# Reshaping a nanobody's interface with a HicB-like antitoxin

The starting design is a nanobody modelled against a HicB-like antitoxin domain-containing protein from Enterobacterales. Nothing is measured in a lab: the structures and the effect of each mutation are computed predictions.

Target sequence: MLYPAFIEIDTDGTASGWFPDVDGCIFAGKDIDEACADAASAIRAHFEALVENELKIPAPKPMQEHIIANAAEYTGGQWAVINVDGNQVN

Starting nanobody: EVQLVESGGGLVQPGGSLRLSCAASGYTISDYIVGWYRQAPGKGREFVAAIFRLGGTQYADSVKGRFTISRDNSKNTVYLQMNSLRAEDTAVYYCAAREFTAVGEYYWGQGTQVTVSS

The two are predicted to dock like this:
């Protein structure tokens, strides 16, 4: 499943972000490449914890839905799409 | 090392408001992702809200529209304004700071009790 992630990048190149569909799944890095790698690791670990506690995995919404609902929140940064689970194998 | 001190907890009636403060020492608060988490008795720790480097915010669905996280860099403090409080908001609230690195270290405060009861 594909989850949109929103990333803020400061003038010194540090990056941090969150997944609008996944409460509390936070990631960061010294640059955007490190932050994207951390995002992939963080969401996987987050979902593993949800499953371990018998909680539901939140479904992703299309990136455009988040932008339309709160355009002011999602300005000045970058979007990435993070693939979770093995659906891309097939 | 970052030290975080929460304050502002207390007893409040349903529908009331509280403002929590998370004061940082040893480091500049704006160099971290700062969040609020809460833990009710017998339950796991739950995400409440976070504020990011450029001021972006995320809220748990259960508090969205009622709680507001903010940062005052001149006071090196992050706040959580809690409005329209409900009994289910009763918990120990923890401030946490996370470094801007992959797999960043988390620093936790000692917590402040919020009790919503008539």
């Amino acid at each position: 499943m594909l989850y949109p992630a929103f990333i803020e990048i400061d003038t010194d190149g540090t990056a941090s972000g969150w997944f609008p569909d996944v409460d509390g799944c936070i990631f960061a890095g010294k640059d955007i490449d490190e932050a994207c790698a951390d995002a992939a690791s963080a969401i996987r670990a987050h979902f593993e914890a949800l499953v371990e506690n018998e909680l539901k995995i939140p479904a992703p919404k299309p990136m455009q839905e988040h932008i339309i609902a709160n355009a002011a929140e999602y300005t000045g940064g970058q979007w990435a799409v993070i693939n979770v689970d093995g659906n891309q194998v097939n | 090392e970052v030290q975080l001190v929460e304050s502002g907890g207390g007893l409040v009636q349903p529908g009331g408001s509280l403002r929590l403060s998370c004061a940082a020492s040893g480091y500049t608060i704006s160099d971290y992702i700062v969040g609020w988490y809460r833990q009710a008795p017998g339950k796991g720790r739950e995400f409440v809200a976070a504020i990011f480097r450029l001021g972006g915010t995320q809220y748990a669905d259960s508090v969205k529209g009622r709680f507001t996280i903010s940062r005052d860099n001149s006071k090196n403090t992050v706040y959580l304004q809690m409005n329209s409080l409900r009994a289910e908001d009763t918990a120990v609230y923890y401030c946490a700071a996370r470094e801007f690195t992959a797999v960043g270290e988390y620093y936790w405060g000692q917590g402040t009790q919020v009790t919503v009861s008539s």

Residues are numbered sequentially along each chain, not by an antibody scheme. The nanobody's Ile33 (CDR1) and Phe52 (CDR2) rest on the target's strands around Ser16 and Ile26. Also in CDR2, Arg53 pairs with target Asp10 and Asp12, while Gln58 hydrogen-bonds to the backbone of a target loop. CDR3 reaches from the strands to the helix bearing target Glu34 and Asp38.

Each mutant is built on, and compared with, the best design so far, called the template.

## CDR3 and CDR1 along the strands

Phe100→Ile replaces a CDR3 ring that lies against target Ser16. Due to this mutation, the predicted interaction is reinforced, and the mutant becomes the template. Ile100 touches both Ser16 and Thr14 of the target, although binder Val103 loses its backbone hydrogen bond to target Asp38. A compact, branched side chain may fit this strand better.

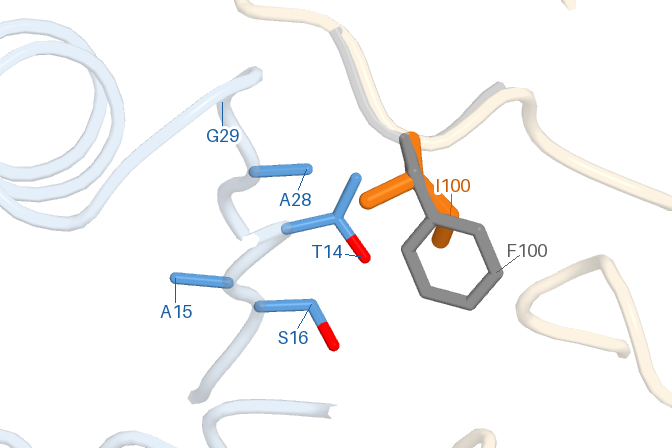
Phe100→Ile near target Thr14 and Ser16, with the old side chain gray, the new one orange and target residues blue. Only one of the repeated predictions is pictured each time, with dashes for its possible hydrogen bonds; some don't hold up in repeat predictions, and the text doesn't count them.

Ser30→Arg alters a CDR1 residue with no consistent target contact. The computed verdict is neutral, so the template keeps serine. Arg30 forms a salt bridge with target Asp10, but the cost of ordering and desolvating a long side chain may offset it.

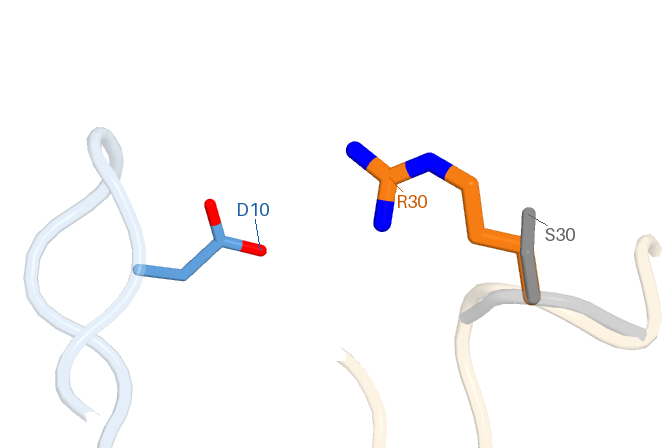
Ser30→Arg beside target Asp10.

## The patch around target Ile26

Ile33→Phe puts a ring where isoleucine meets target Ser16 and Ile26. Owing to this change, the modelled complex weakens greatly. Phe33 retains only Ile26, and binder Arg53 loses its salt bridge to target Asp12, suggesting that the added bulk displaces CDR2.

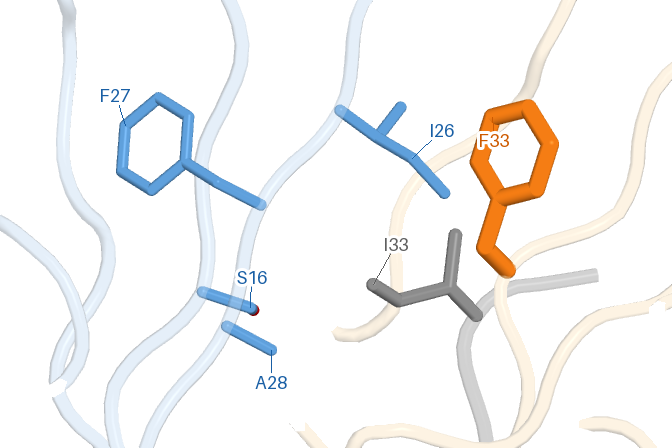
Ile33→Phe with target Ser16 and Ile26.

Phe52→Tyr + Tyr59→Arg changes two CDR2 residues: Phe52 covers target Gly17, Trp18 and Ile26, while Tyr59 only grazes target Asp23. Against the template, predicted binding is judged worse. Both new residues keep the same partners, but binder Gln58 loses contact with target Asp23 and its hydrogen bond to Gly24. This mutant alone cannot show which mutation is responsible.

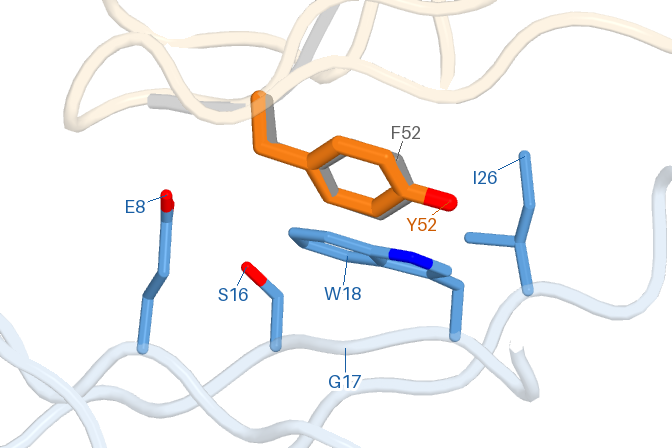
Phe52→Tyr with target Gly17, Trp18 and Ile26.

Ile33→Trp brings a still larger ring to the spot over target Ser16 and Ile26. It leaves the nanobody a much weaker predicted binder. Trp33 reaches target Gly24 and Ile26 but gives up Ser16, and binder Phe52 parts from target Gly17. Crowding is again the likely cause.

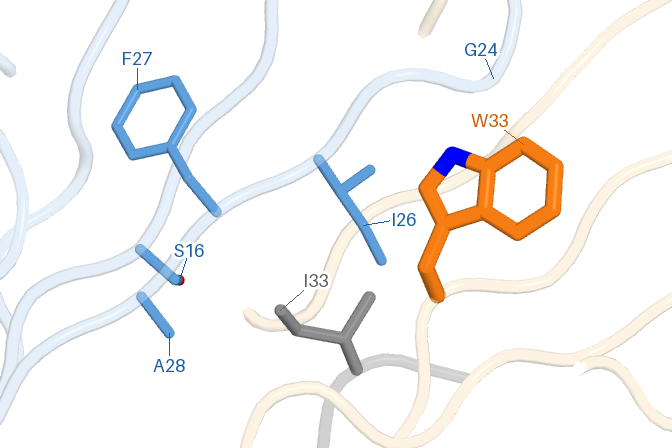
Ile33→Trp with target Ser16, Gly24 and Ile26.

Phe52→Asn swaps the ring on target Gly17, Trp18 and Ile26 for a small amide. Due to the swap, the computed interaction is severely undermined. No reliable bound arrangement emerges, so new contacts cannot be described, though lost hydrophobic packing is a plausible reason.

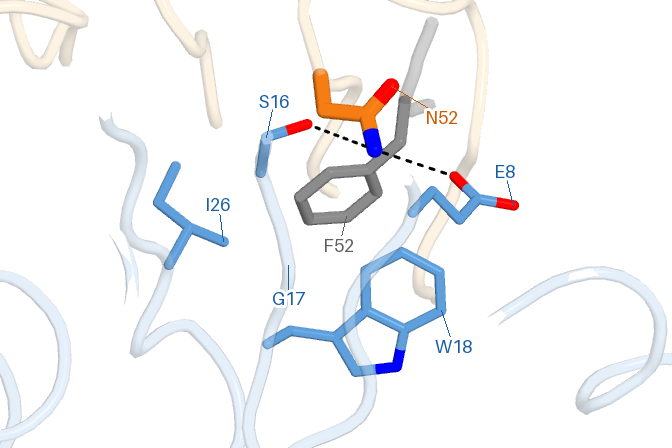
Phe52→Asn with target Gly17, Trp18 and Ile26.

## CDR2 and its acidic partners

Arg53→Gly removes a side chain that forms salt bridges with target Asp10 and Asp12 and a hydrogen bond with Thr14. The predicted verdict is neutral, and the template stands. The Gly53 backbone bonds to target Ser16, while CDR3 gains contacts through Ile100 and Thr101 and loses some through Arg98. These gains and losses may cancel.

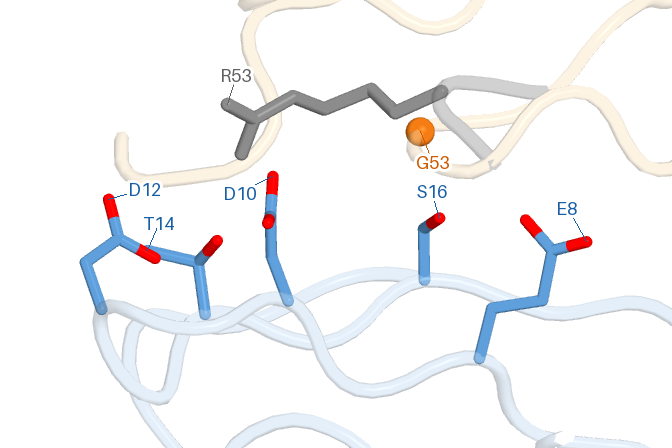
Arg53→Gly with target Asp10, Asp12, Thr14 and Ser16.

Arg53→Thr offers a short polar group in place of arginine's links to target Asp10, Asp12 and Thr14. With this mutation, the modelled complex holds about as well as before, and the template is unchanged. Thr53 merely brushes target Glu8, Asp10 and Ser16, so arginine's contacts appear to bring little net benefit.

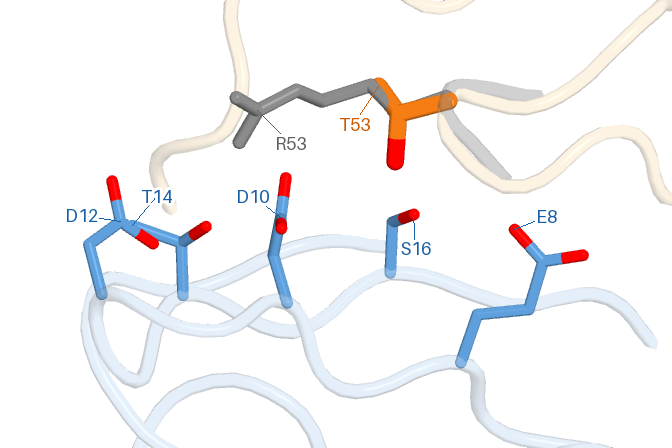
Arg53→Thr with target Glu8, Asp10, Asp12 and Ser16.

Arg53→Lys keeps a positive charge at the same site. Against the template, predicted binding is judged better, and Lys53 is carried forward. It preserves the salt bridges to target Asp10 and Asp12, here without the Thr14 hydrogen bond. Its smaller charged group may sit more comfortably between the aspartates, but the contacts do not explain the gain.

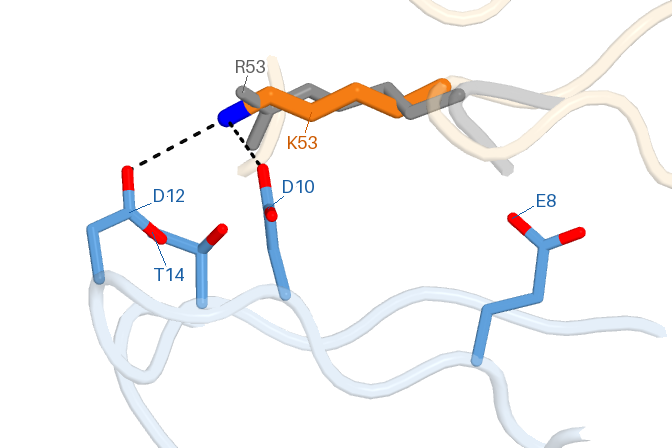
Arg53→Lys with target Asp10, Asp12 and Thr14.

Thr57→Ala trims a CDR2 residue whose backbone bonds to Glu73 in a target helix. The mutation leaves the nanobody a weaker binder in the prediction. Ala57 loses that bond and only skims target Trp18 and Glu73, and CDR3 trades several contacts. Since alanine has the same backbone atoms, threonine's side chain may help to position them.

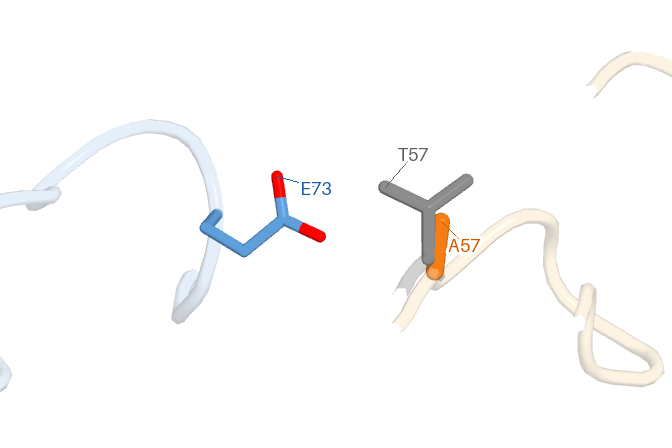
Thr57→Ala beside target Glu73.

## The strand face and its borders

Phe52→Leu keeps a hydrophobic group over target Gly17, Trp18 and Ile26 but removes the ring. Due to this mutation, the predicted interaction is undermined. Leu52 touches target Ser16, Gly17 and Trp18 but not Ile26, and binder Leu54 and Thr57 lose their backbone hydrogen bonds to the target. Leucine seems to fill the site only partly.

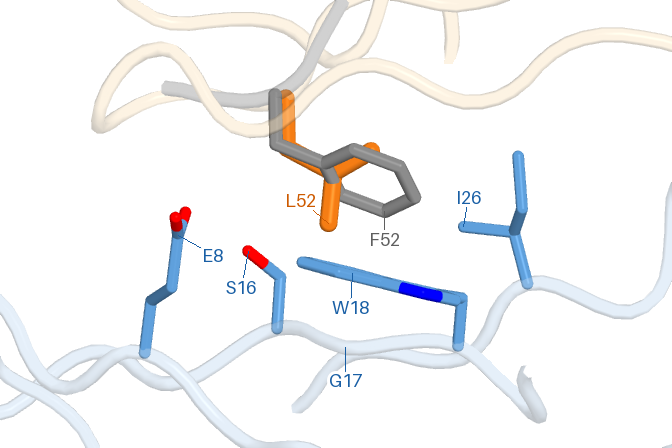
Phe52→Leu with target Ser16, Gly17, Trp18 and Ile26.

Lys53→Ala takes away the charge paired with target Asp10 and Asp12. The computed verdict is a loss. Ala53 makes only glancing contact with target Glu8 and Ser16. Glycine and threonine match arginine, but alanine is compared with lysine, which apparently draws more benefit from the salt bridges.

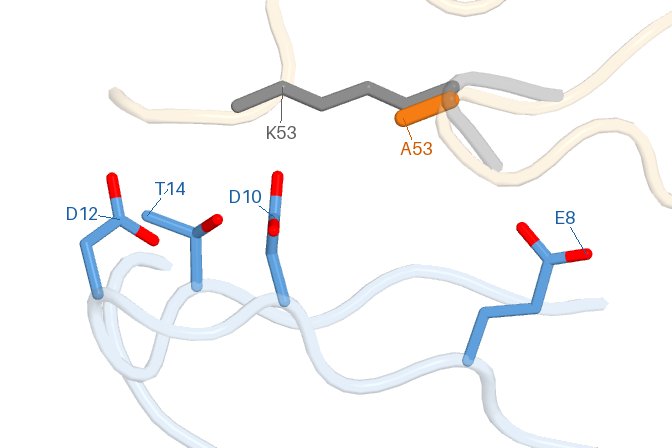
Lys53→Ala with target Glu8, Asp10 and Asp12.

Phe52→Gly deletes the side chain lying on target Gly17, Trp18 and Ile26. Owing to the deletion, the modelled complex weakens sharply. Gly52 hardly reaches the target, and binder Thr57 and Asp61 lose backbone hydrogen bonds to it. The ring probably both covers the patch and steadies neighbouring contacts.

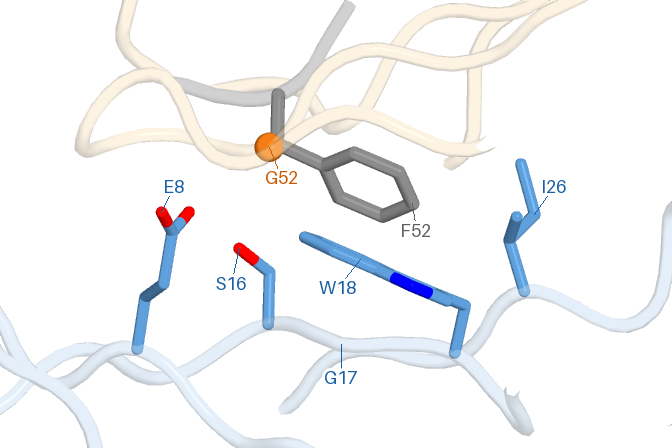
Phe52→Gly with target Gly17, Trp18 and Ile26.

Ile33→Tyr places a hydroxyl-bearing ring where isoleucine touches target Ser16 and Ile26. Compared with the template, binding is predicted to be far worse. Tyr33 keeps only Ile26, and binder Arg98 comes away from target Phe27. All three aromatic replacements lose Ser16, consistent with a space too tight for them.

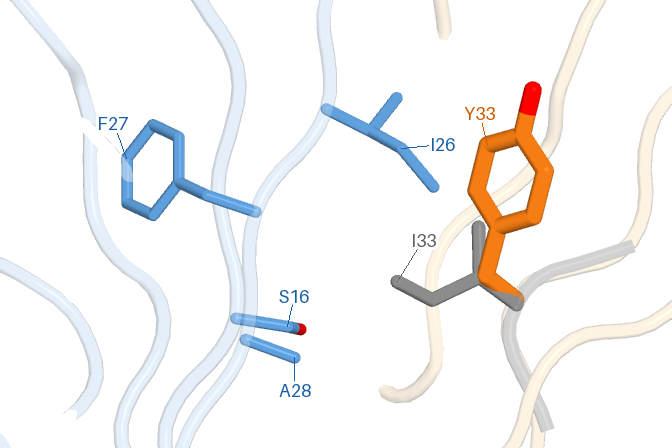
Ile33→Tyr with target Ser16, Ile26 and Phe27.

Leu54→Tyr + Thr101→Val alters CDR2 and CDR3 together. Leu54 lies against target Glu8 and Asp10 and bonds to Glu8 through its backbone, while Thr101 sits loosely near target Ala28 to Lys30, Glu34 and Asp38. The pair leaves the nanobody a much weaker predicted binder. Its placement is too uncertain to reveal contacts, and neither mutation can be singled out.

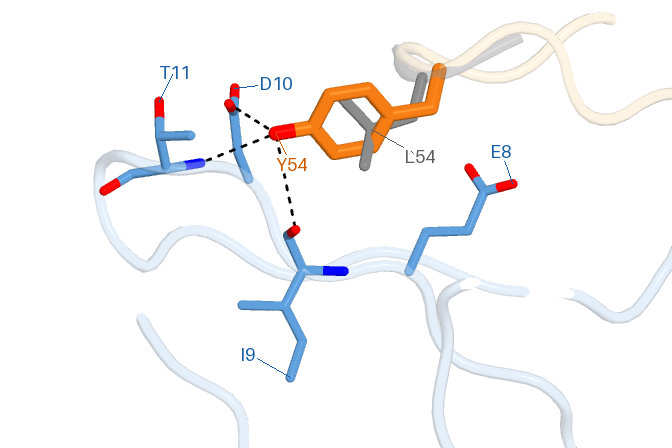
Leu54→Tyr with target Glu8, Ile9 and Asp10.

Ile33→Pro puts a backbone-constraining residue at the contact with target Ser16 and Ile26. Due to this change, the computed interaction is undermined, though less than with the aromatics. Pro33 touches target Ser16 and Ala28 but misses Ile26, and binder Lys53 loses its bridge to target Asp12. Isoleucine's advantage may lie in spanning both Ser16 and Ile26.

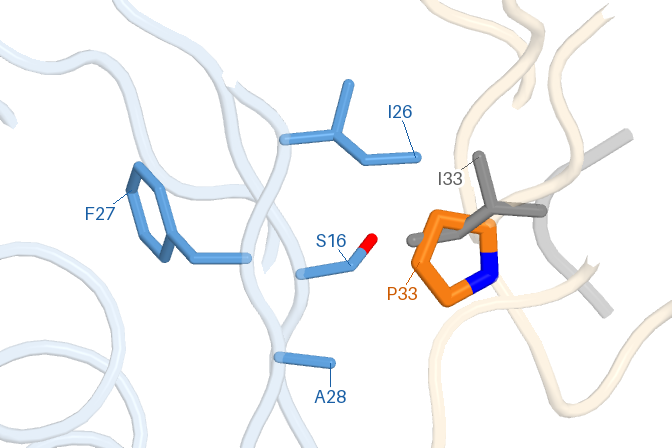
Ile33→Pro with target Ser16, Ile26 and Ala28.

## The acidic rim and the central strands

Ser30→Arg + Val103→Lys adds positive charges to CDR1 and CDR3, at positions with no lasting target contact in the template. The predicted verdict is a gain, and both mutations enter the template. Arg30 forms a salt bridge with target Asp10, the Lys103 backbone bonds to target Asp38, and binder Ile100 regains contact with target Thr14. Extra positive charge plausibly suits this acidic surface. Ser30→Arg alone is neutral on an earlier template, but Val103→Lys is never tested alone, so the credit stays with the pair.

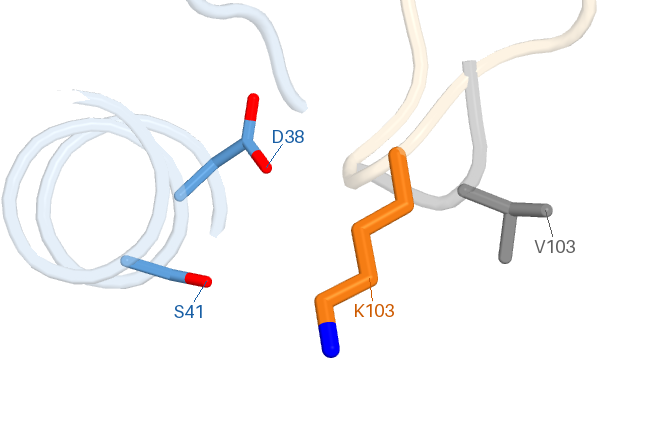
Val103→Lys with target Asp38 and Ser41.

Phe52→Tyr, now by itself, adds a hydroxyl to the ring that touches target Ser16, Gly17, Trp18 and Ile26 in this template. Owing to the addition, the modelled complex weakens. Tyr52 loses Ser16, and binder Gln58 loses its hydrogen bond to target Gly24, as it does in the double mutant containing Tyr52. The hydroxyl may be hard to accommodate without nudging CDR2.

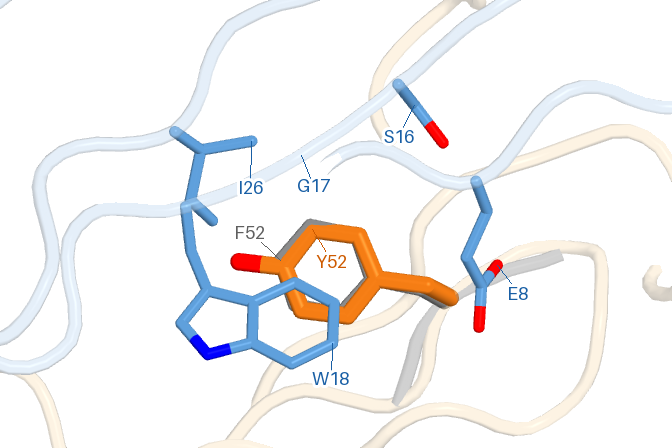
Phe52→Tyr with target Ser16, Gly17, Trp18 and Ile26.

## The whole interface

The best design carries Ser30→Arg + Arg53→Lys + Phe100→Ile + Val103→Lys. It is predicted to bind far better than the starting nanobody, and its interface is modelled with confidence.

Final nanobody: EVQLVESGGGLVQPGGSLRLSCAASGYTIRDYIVGWYRQAPGKGREFVAAIFKLGGTQYADSVKGRFTISRDNSKNTVYLQMNSLRAEDTAVYYCAAREITAKGEYYWGQGTQVTVSS

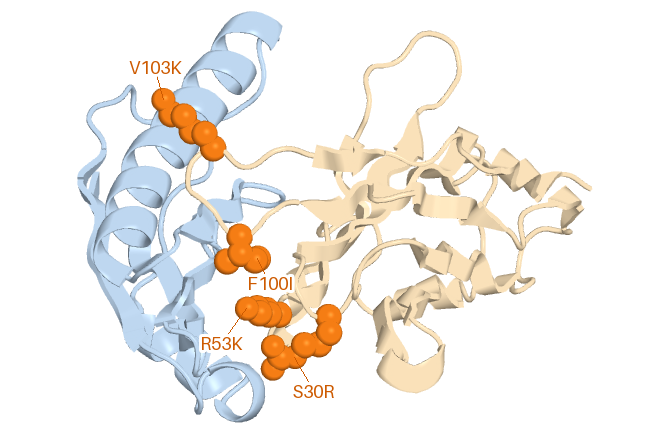
The final complex, with the target pale blue, the binder pale orange and the side chains that differ from the start as orange spheres.

The predictions favor a closely fitted hydrophobic centre, with binder Ile33 spanning target Ser16 and Ile26, and binder Phe52 covering target Gly17, Trp18 and Ile26. Around it, they prefer lysine at binder position 53 facing target Asp10 and Asp12, isoleucine over phenylalanine at 100, threonine over alanine at 57, and Arg30 together with Lys103 at the acidic rim. Binder Gln58, Arg98 and Ala102 supply hydrogen bonds to the target's backbone, though no mutant tests them.

The predictions argue against aromatics or proline at binder position 33, smaller or more polar residues at 52, alanine in place of Lys53, and Tyr54 combined with Val101. They favor keeping the centre intact and tuning the shape and positive charge around it, bearing in mind that a new salt bridge alone need not improve predicted binding.